Fitting a nanobody to a bacterial methylase

A surface of exposed backbone, nonpolar side chains and scattered charges poses a mixed chemical problem: a binder must cover the greasy parts while replacing the water it strips from the polar ones. Here that surface, made largely of loops, belongs to a bacterial S-methylmethionine-dependent homocysteine/selenocysteine methylase, and the binder is a nanobody. All structures and effects described are computed, and none is confirmed by experiment.

The target sequence, possibly one domain of the protein, is: MPALMYAGIVGPRGDAYETNHTITAEEAEEYHGEQLATLARAQVDLVEAMTFNSVPEVIGLSRAAARAGLPLSVSFTLDNSMSRLVSGPTLKDAIETVDGQTGDDRPAFYGINCSHPLEFMPAIEPGAWFERVRCLRPNAAMMDKISLCTLGHLEMGDPAGLGELMGGLARQYPHIDMWGGCCGTWETHLDEIARNVRQASAVDA

The starting nanobody is: EVQLVESGGGLVQTGDSLRLSCAASGSISNVISMAWFRQAPGKQRELVARVMDSGRTVYADFAKVRFTISRDTAKQTVYLQMSSLRPEDTAVYYCAVLTSQYRYWGQGTQVTVSS

Predicted starting complex, target first:
Amino acid sequence: MPALMYAGIVGPRGDAYETNHTITAEEAEEYHGEQLATLARAQVDLVEAMTFNSVPEVIGLSRAAARAGLPLSVSFTLDNSMSRLVSGPTLKDAIETVDGQTGDDRPAFYGINCSHPLEFMPAIEPGAWFERVRCLRPNAAMMDKISLCTLGHLEMGDPAGLGELMGGLARQYPHIDMWGGCCGTWETHLDEIARNVRQASAVDA
Amino acid sequence: EVQLVESGGGLVQTGDSLRLSCAASGSISNVISMAWFRQAPGKQRELVARVMDSGRTVYADFAKVRFTISRDTAKQTVYLQMSSLRPEDTAVYYCAVLTSQYRYWGQGTQVTVSS
Repeated sequence: MPALMYAGIVGPRGDAYETNHTITAEEAEEYHGEQLATLARAQVDLVEAMTFNSVPEVIGLSRAAARAGLPLSVSFTLDNSMSRLVSGPTLKDAIETVDGQTGDDRPAFYGINCSHPLEFMPAIEPGAWFERVRCLRPNAAMMDKISLCTLGHLEMGDPAGLGELMGGLARQYPHIDMWGGCCGTWETHLDEIARNVRQASAVDA
Repeated sequence: EVQLVESGGGLVQTGDSLRLSCAASGSISNVISMAWFRQAPGKQRELVARVMDSGRTVYADFAKVRFTISRDTAKQTVYLQMSSLRPEDTAVYYCAVLTSQYRYWGQGTQVTVSS
């Protein structure tokens, strides 16, 4: 019998990339440990770590979640211009490094949030590592990268276009099973994503 | 869709052992963990033990010494070996499976430990 799943949301420590604060795995384990102890007492089912961009921080967070006995998912955000974490690594390298250094304490799965599909799709490479990515929560628009991408303009507030891109991803990657939105998305965007993802699943099933 | 079926409960005496089993029907993808919870009358449901997909186990303090969780991935089955049972272990024991999208519960199996 299915029941409600309760998730606790956590974010990274500190400021955005422009301040270049670098957290160590040890510091992250200590910092996030108190938050995670509180979530464990609240009996959440899963911790969803959102908008992370530092491999050491995710390693420390993963160790803290393991100590708290809590399942963990981690979503990375990517640099708009390089399709990489702002801290440098590719998405593939980040995931493989976290999994390799945490072993049994590794996150249950990964996601991408707060990037537009045209920004994160170049980060996708074939391989088993991408099967670890199960959640996509895109931004509504490619903000600061339109001039760098040199594409035909994808306008801000194009919910149908976003939905079509997400539907294409659902068809190409059937292992992805958590879909949503992030910065700038509203009911119209979410409706288009849901419609296109359901259509991709129903037709190909 | 997915059904979880517990077995192995019953009436036993203080000091006895029981082994609970929980088998999942149908194919389950994206399993994060399998777990046992228990609920005594008038109390909140509480975690007994969890086994993560990685193999890592988690135990409540009352269970750490006396209970062992294990799983058979090929059979989609999770077990709880309970030893040195006490009257305070009397409860309905529930199997739970967590996936990326859902939490599933079994119907529960009664364990009653008499003095």

Numbering runs sequentially along each chain and follows no antibody scheme. Each variant is made from and compared with the working design, the best one so far.

The first substitution is I32L, in CDR1. The binder's Ile32 rests against target Pro71, Ala108 and Phe109. With leucine, predicted binding is much weaker. The nanobody cannot be placed reliably, so there are no new contacts to read. Since the two residues are isomers, side-chain shape is the likely issue.

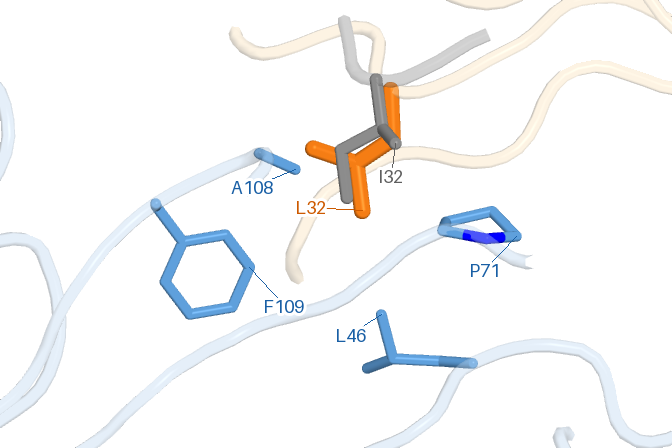
I32L is shown with target Pro71, Ala108 and Phe109, with the old side chain gray, the new one orange and target residues blue. Throughout, dashed lines are the polar contacts of just the one model drawn; the discussion ignores those that don't recur across predictions.

Y104R changes a CDR3 tyrosine that lies against target Pro2. Predicted binding is essentially unchanged, and tyrosine stays. The arginine finds no lasting partner, and binder Arg103 loses its backbone hydrogen bond with target Ala3, which suggests that these contacts contribute little.

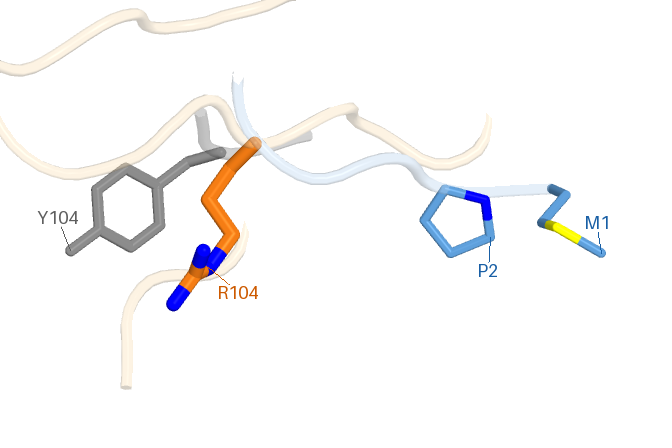
Y104R is shown beside target Met1 and Pro2.

Y104K puts lysine in place of the same tyrosine on target Pro2. This is computed to be neutral and is not kept. Lysine makes no consistent contact, the bond to target Ala3 again disappears, and binder Ser54 leaves target Asp104. The ring appears dispensable.

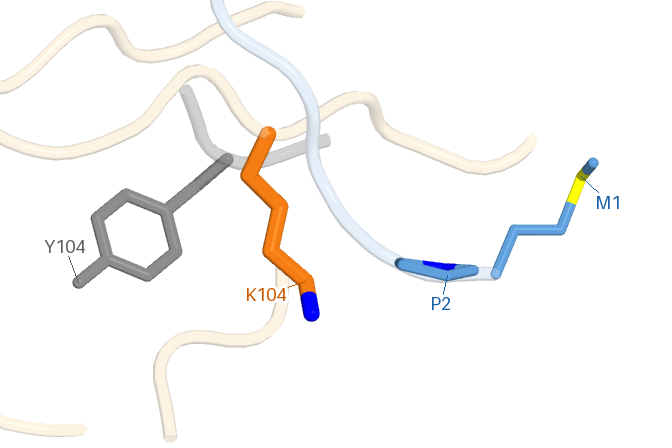
Y104K is shown beside target Met1 and Pro2.

In CDR2, V58F replaces a valine that touches only target Gly69. The substitution is predicted to boost binding greatly and enters the working design. Phe58 covers target Ala68 as well as Gly69, while binder Asn30 stops leaning on target Arg134. Alanine and glycine leave the backbone accessible at this helix end, which probably suits a broad, flat ring.

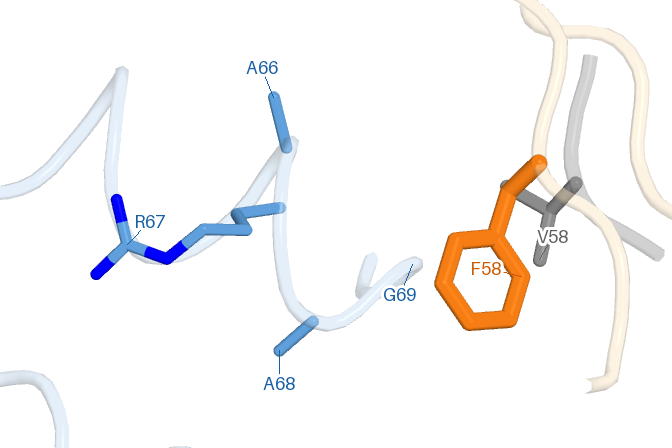
V58F is shown with target Ala66 through Gly69.

F58N exchanges that ring, lying over target Ala68 and Gly69, for a small amide. Predicted binding is sharply reduced, so Phe58 stays. Asparagine reaches only Gly69, although binder Asn30 regains its packing with target Arg134. The loss of nonpolar coverage is a plausible cause.

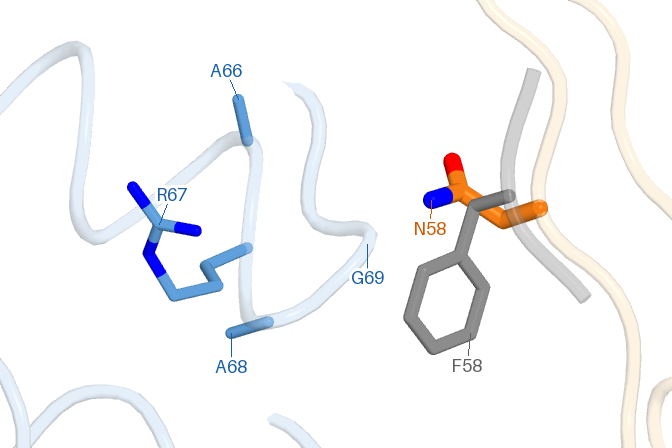
F58N is shown with target Ala66 through Gly69.

R103K alters a CDR3 arginine that lies against target Asp45, forms a salt bridge with it, and shares a backbone hydrogen bond with target Ala3. Predicted binding is stronger, and Lys103 is carried forward. Lysine preserves these interactions and adds a hydrogen bond to the backbone of target Leu4. Elsewhere, binder Asn30 settles against target Arg134, and framework Trp105 loses its backbone bond with target Met1. The compact amine may serve both the carboxylate and the nearby backbone more easily than arginine can.

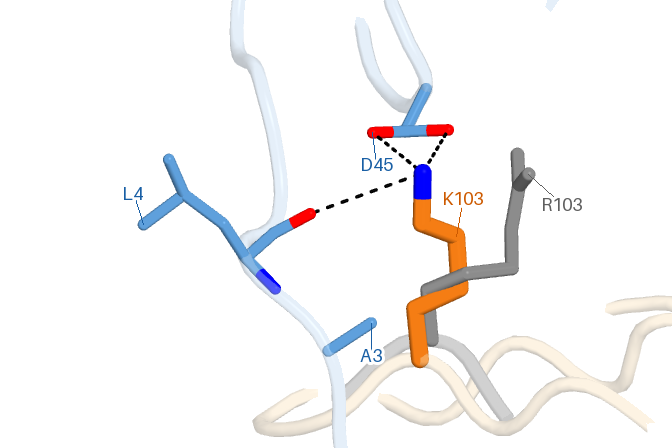
R103K is shown with target Ala3, Leu4 and Asp45.

Also in CDR3, L98Y enlarges a leucine that touches target Met5, Asp45 and Pro71. Predicted binding is about the same, and leucine remains. Tyrosine keeps only the Asp45 contact. Binder Met52 now meets target Gly69 and Leu70, while binder Lys103 reaches target Met5 but gives up its bond to Leu4. These gains and losses may cancel.

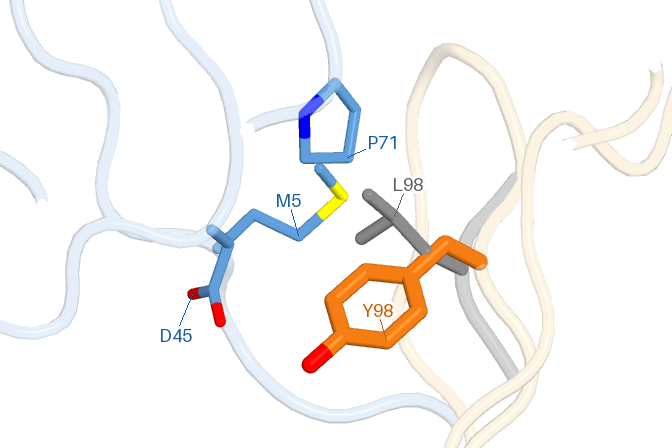
L98Y is shown with target Met5, Asp45 and Pro71.

S100R replaces a CDR3 serine that touches target Phe109 and hydrogen-bonds to Asp177. The change is computed to be favorable, and Arg100 joins Phe58 and Lys103 in the working design. Arginine extends along target Phe109, Arg134 and Met178 and forms a salt bridge with Asp177. Binder Gln101 trades packing against that aspartate for a further hydrogen bond to it, and binder Asn30 loses its packing with Arg134. The ion pair and wider contact seem to outweigh the positive charge of Arg134 close by.

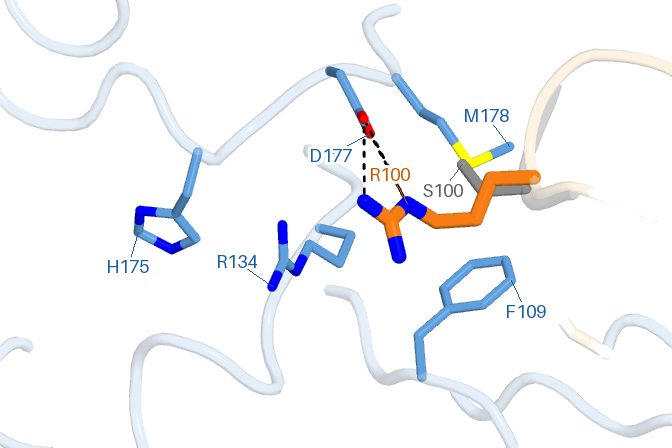
S100R is shown with target Phe109, Arg134, Asp177 and Met178.

F58V restores the original valine where the ring now spans target Arg67, Ala68 and Gly69. Predicted binding is weaker, and phenylalanine is retained. Valine touches Gly69 alone, and binder Ser54 no longer rests on target Asp104 and Arg106. The ring's reach apparently still matters after the CDR3 changes.

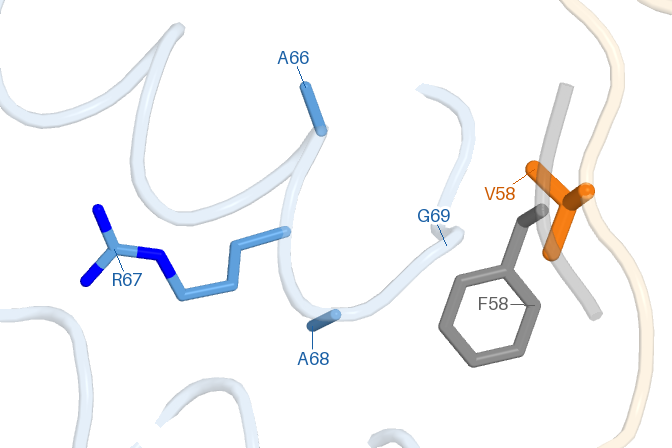
F58V is shown with target Ala66 through Gly69.

R100F puts a ring in place of the arginine that pairs with target Asp177 and touches Phe109, Arg134 and Met178. It is predicted to diminish binding and is set aside. Phenylalanine keeps the packing but has no salt bridge, and binder Gln101 loses its hydrogen bond to the Asp177 side chain. Binder Asn30 gains a bond to target Arg134 and Gln101 reaches target Met178, but these seem not to compensate.

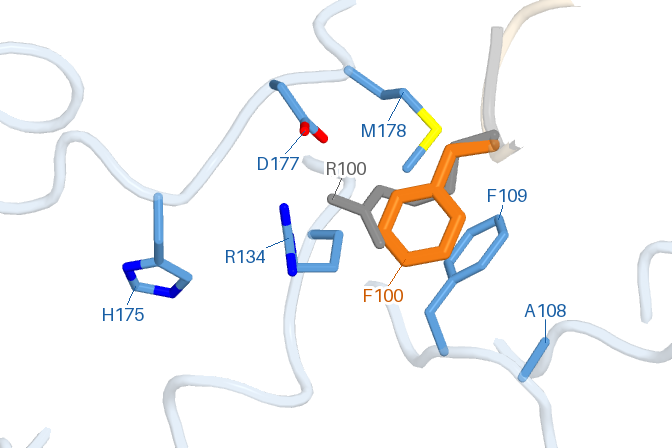
R100F is shown with target Phe109, Arg134, Asp177 and Met178.

In CDR2, R50I changes an arginine that hydrogen-bonds to the backbone of target Gly69 and lies along Pro71. Predicted binding is far weaker, so Arg50 stays. No dependable model of the complex emerges. Isoleucine is shorter and its side chain cannot donate a hydrogen bond, so the loss may be that of an anchor.

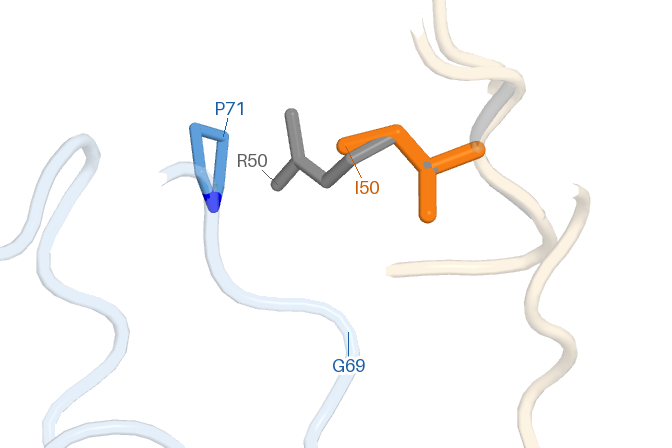
R50I is laid onto the working design's pose beside target Gly69 and Pro71.

F58L sets leucine where phenylalanine covers target Arg67, Ala68 and Gly69. The result is computed to be strongly unfavorable, leaving the working design as it is. Leucine contacts only Gly69, and binder Arg56 loses its hydrogen bond to the backbone of target Ala66. Taken with valine and asparagine, this suggests that hydrophobicity is not enough without the ring's breadth.

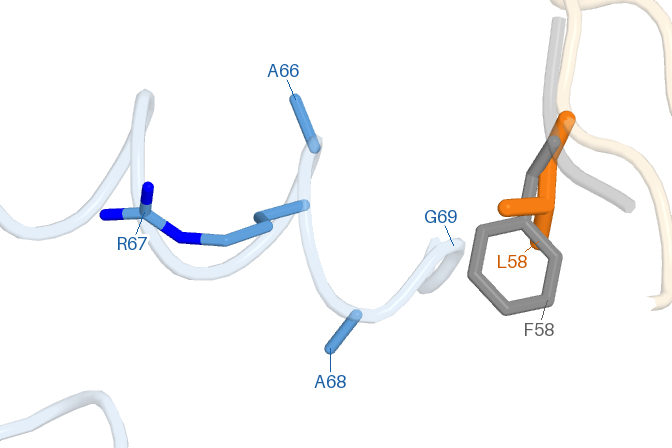
F58L is shown with target Ala66 through Gly69.

R100Q brings a neutral amide to the position where arginine bridges to target Asp177 and lies against Phe109, Arg134 and Met178. Predicted binding is reduced, and arginine is kept. Glutamine retains the packing but lacks the salt bridge, and the surrounding contacts shift just as they do with phenylalanine. That such different residues fare alike points to the interactions with Asp177 as the missing element.

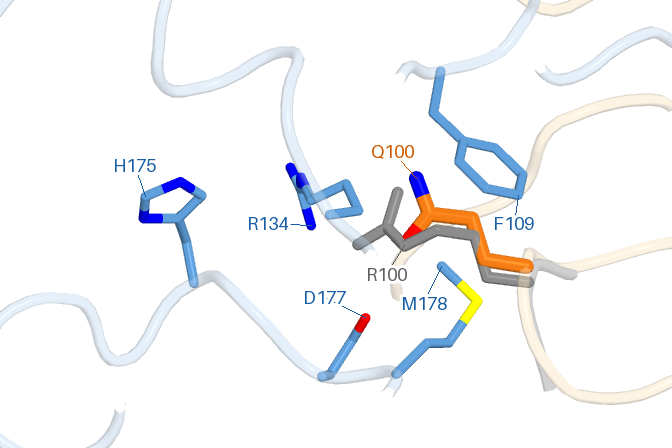
R100Q is shown with target Phe109, Arg134, Asp177 and Met178.

R100K swaps the same arginine, paired with target Asp177 and close to Arg134, for another cation. Predicted binding is much weaker, and Arg100 remains. Lysine still touches target Phe109, Arg134 and Met178 but forms no salt bridge, and binder Gln101 again loses its bond to the Asp177 side chain. Lysine probably pays for approaching Arg134 without the reward of an ion pair, which would explain why it fares worse than phenylalanine or glutamine.

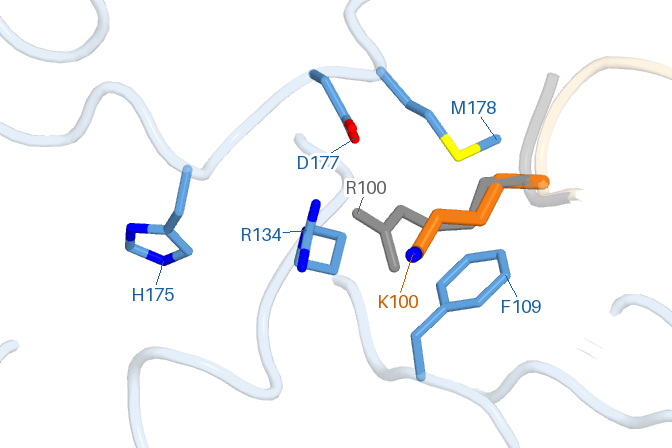
R100K is shown with target Phe109, Arg134, Asp177 and Met178.

Y104F removes the hydroxyl from the CDR3 tyrosine next to target Pro2. Predicted binding is effectively unchanged, and tyrosine stays. Phenylalanine maintains the proline contact. Because arginine and lysine do about as well without it, this position seems to bear little load.

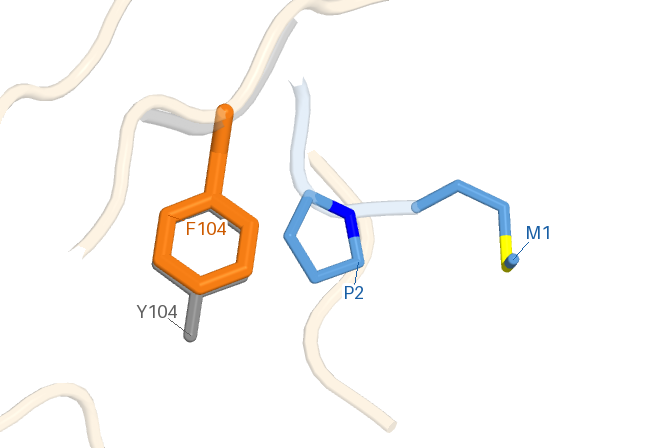
Y104F is shown beside target Met1 and Pro2.

R50L places leucine where arginine bonds to the backbone of target Gly69 and touches Pro71. It is predicted to diminish binding severely and is not adopted. The modelled arrangement is too uncertain for contacts to explain the result. As with isoleucine, a reasonable inference is that a nonpolar chain cannot replace arginine's reach and hydrogen bond.

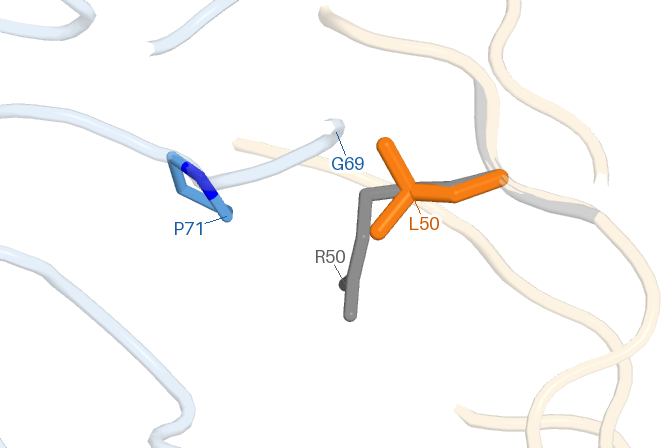
R50L is laid onto the working design's pose beside target Gly69 and Pro71.

I32V trims a methyl group from the CDR1 isoleucine seated on target Pro71, Ala108 and Phe109. The substitution is computed to be roughly neutral, and Ile32 is retained. Valine touches the same residues, while binder Met52 gains contact with target Gly69 and Leu70, and binder Leu98 with target Leu46. Valine and isoleucine both branch at the beta carbon and leucine does not, so that shape may be what fits here.

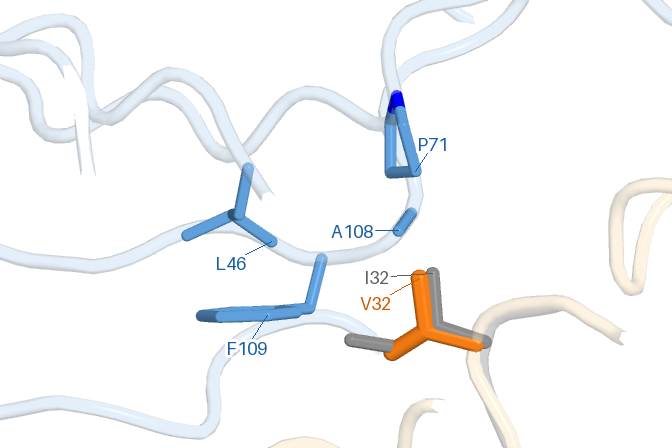
I32V is shown with target Leu46, Pro71, Ala108 and Phe109.

The best design overall is V58F+R103K+S100R. Its predicted binding is much stronger than that of the starting nanobody, and its interface is modelled with confidence.

Its sequence is: EVQLVESGGGLVQTGDSLRLSCAASGSISNVISMAWFRQAPGKQRELVARVMDSGRTFYADFAKVRFTISRDTAKQTVYLQMSSLRPEDTAVYYCAVLTRQYKYWGQGTQVTVSS

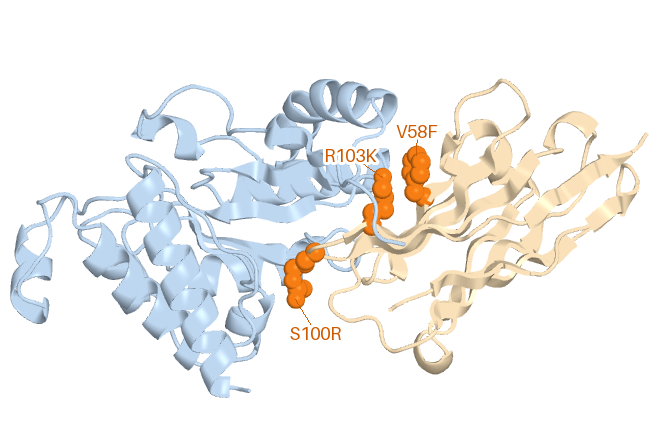
The whole final complex is shown with the target pale blue, the binder pale orange and the side chains that differ from the start as orange spheres.

Against this target, the predictions favor a binder with an aromatic ring at position 58, spread over target Arg67 to Gly69, and an arginine at 50 that reaches the Gly69 backbone. They favor isoleucine or valine at 32, against target Pro71, Ala108 and Phe109. The target's aspartates call for different cations: lysine at binder position 103, which engages Asp45 and the Leu4 backbone, and arginine at 100, which pairs with Asp177. Binder position 104 tolerates aromatic or basic side chains, and 98 accepts leucine or tyrosine.

The predictions argue against leucine at 32, aliphatic residues at 50, smaller nonaromatic residues at 58, and side chains at 100 that miss the salt bridge, especially one that leaves an unpaired positive charge beside target Arg134.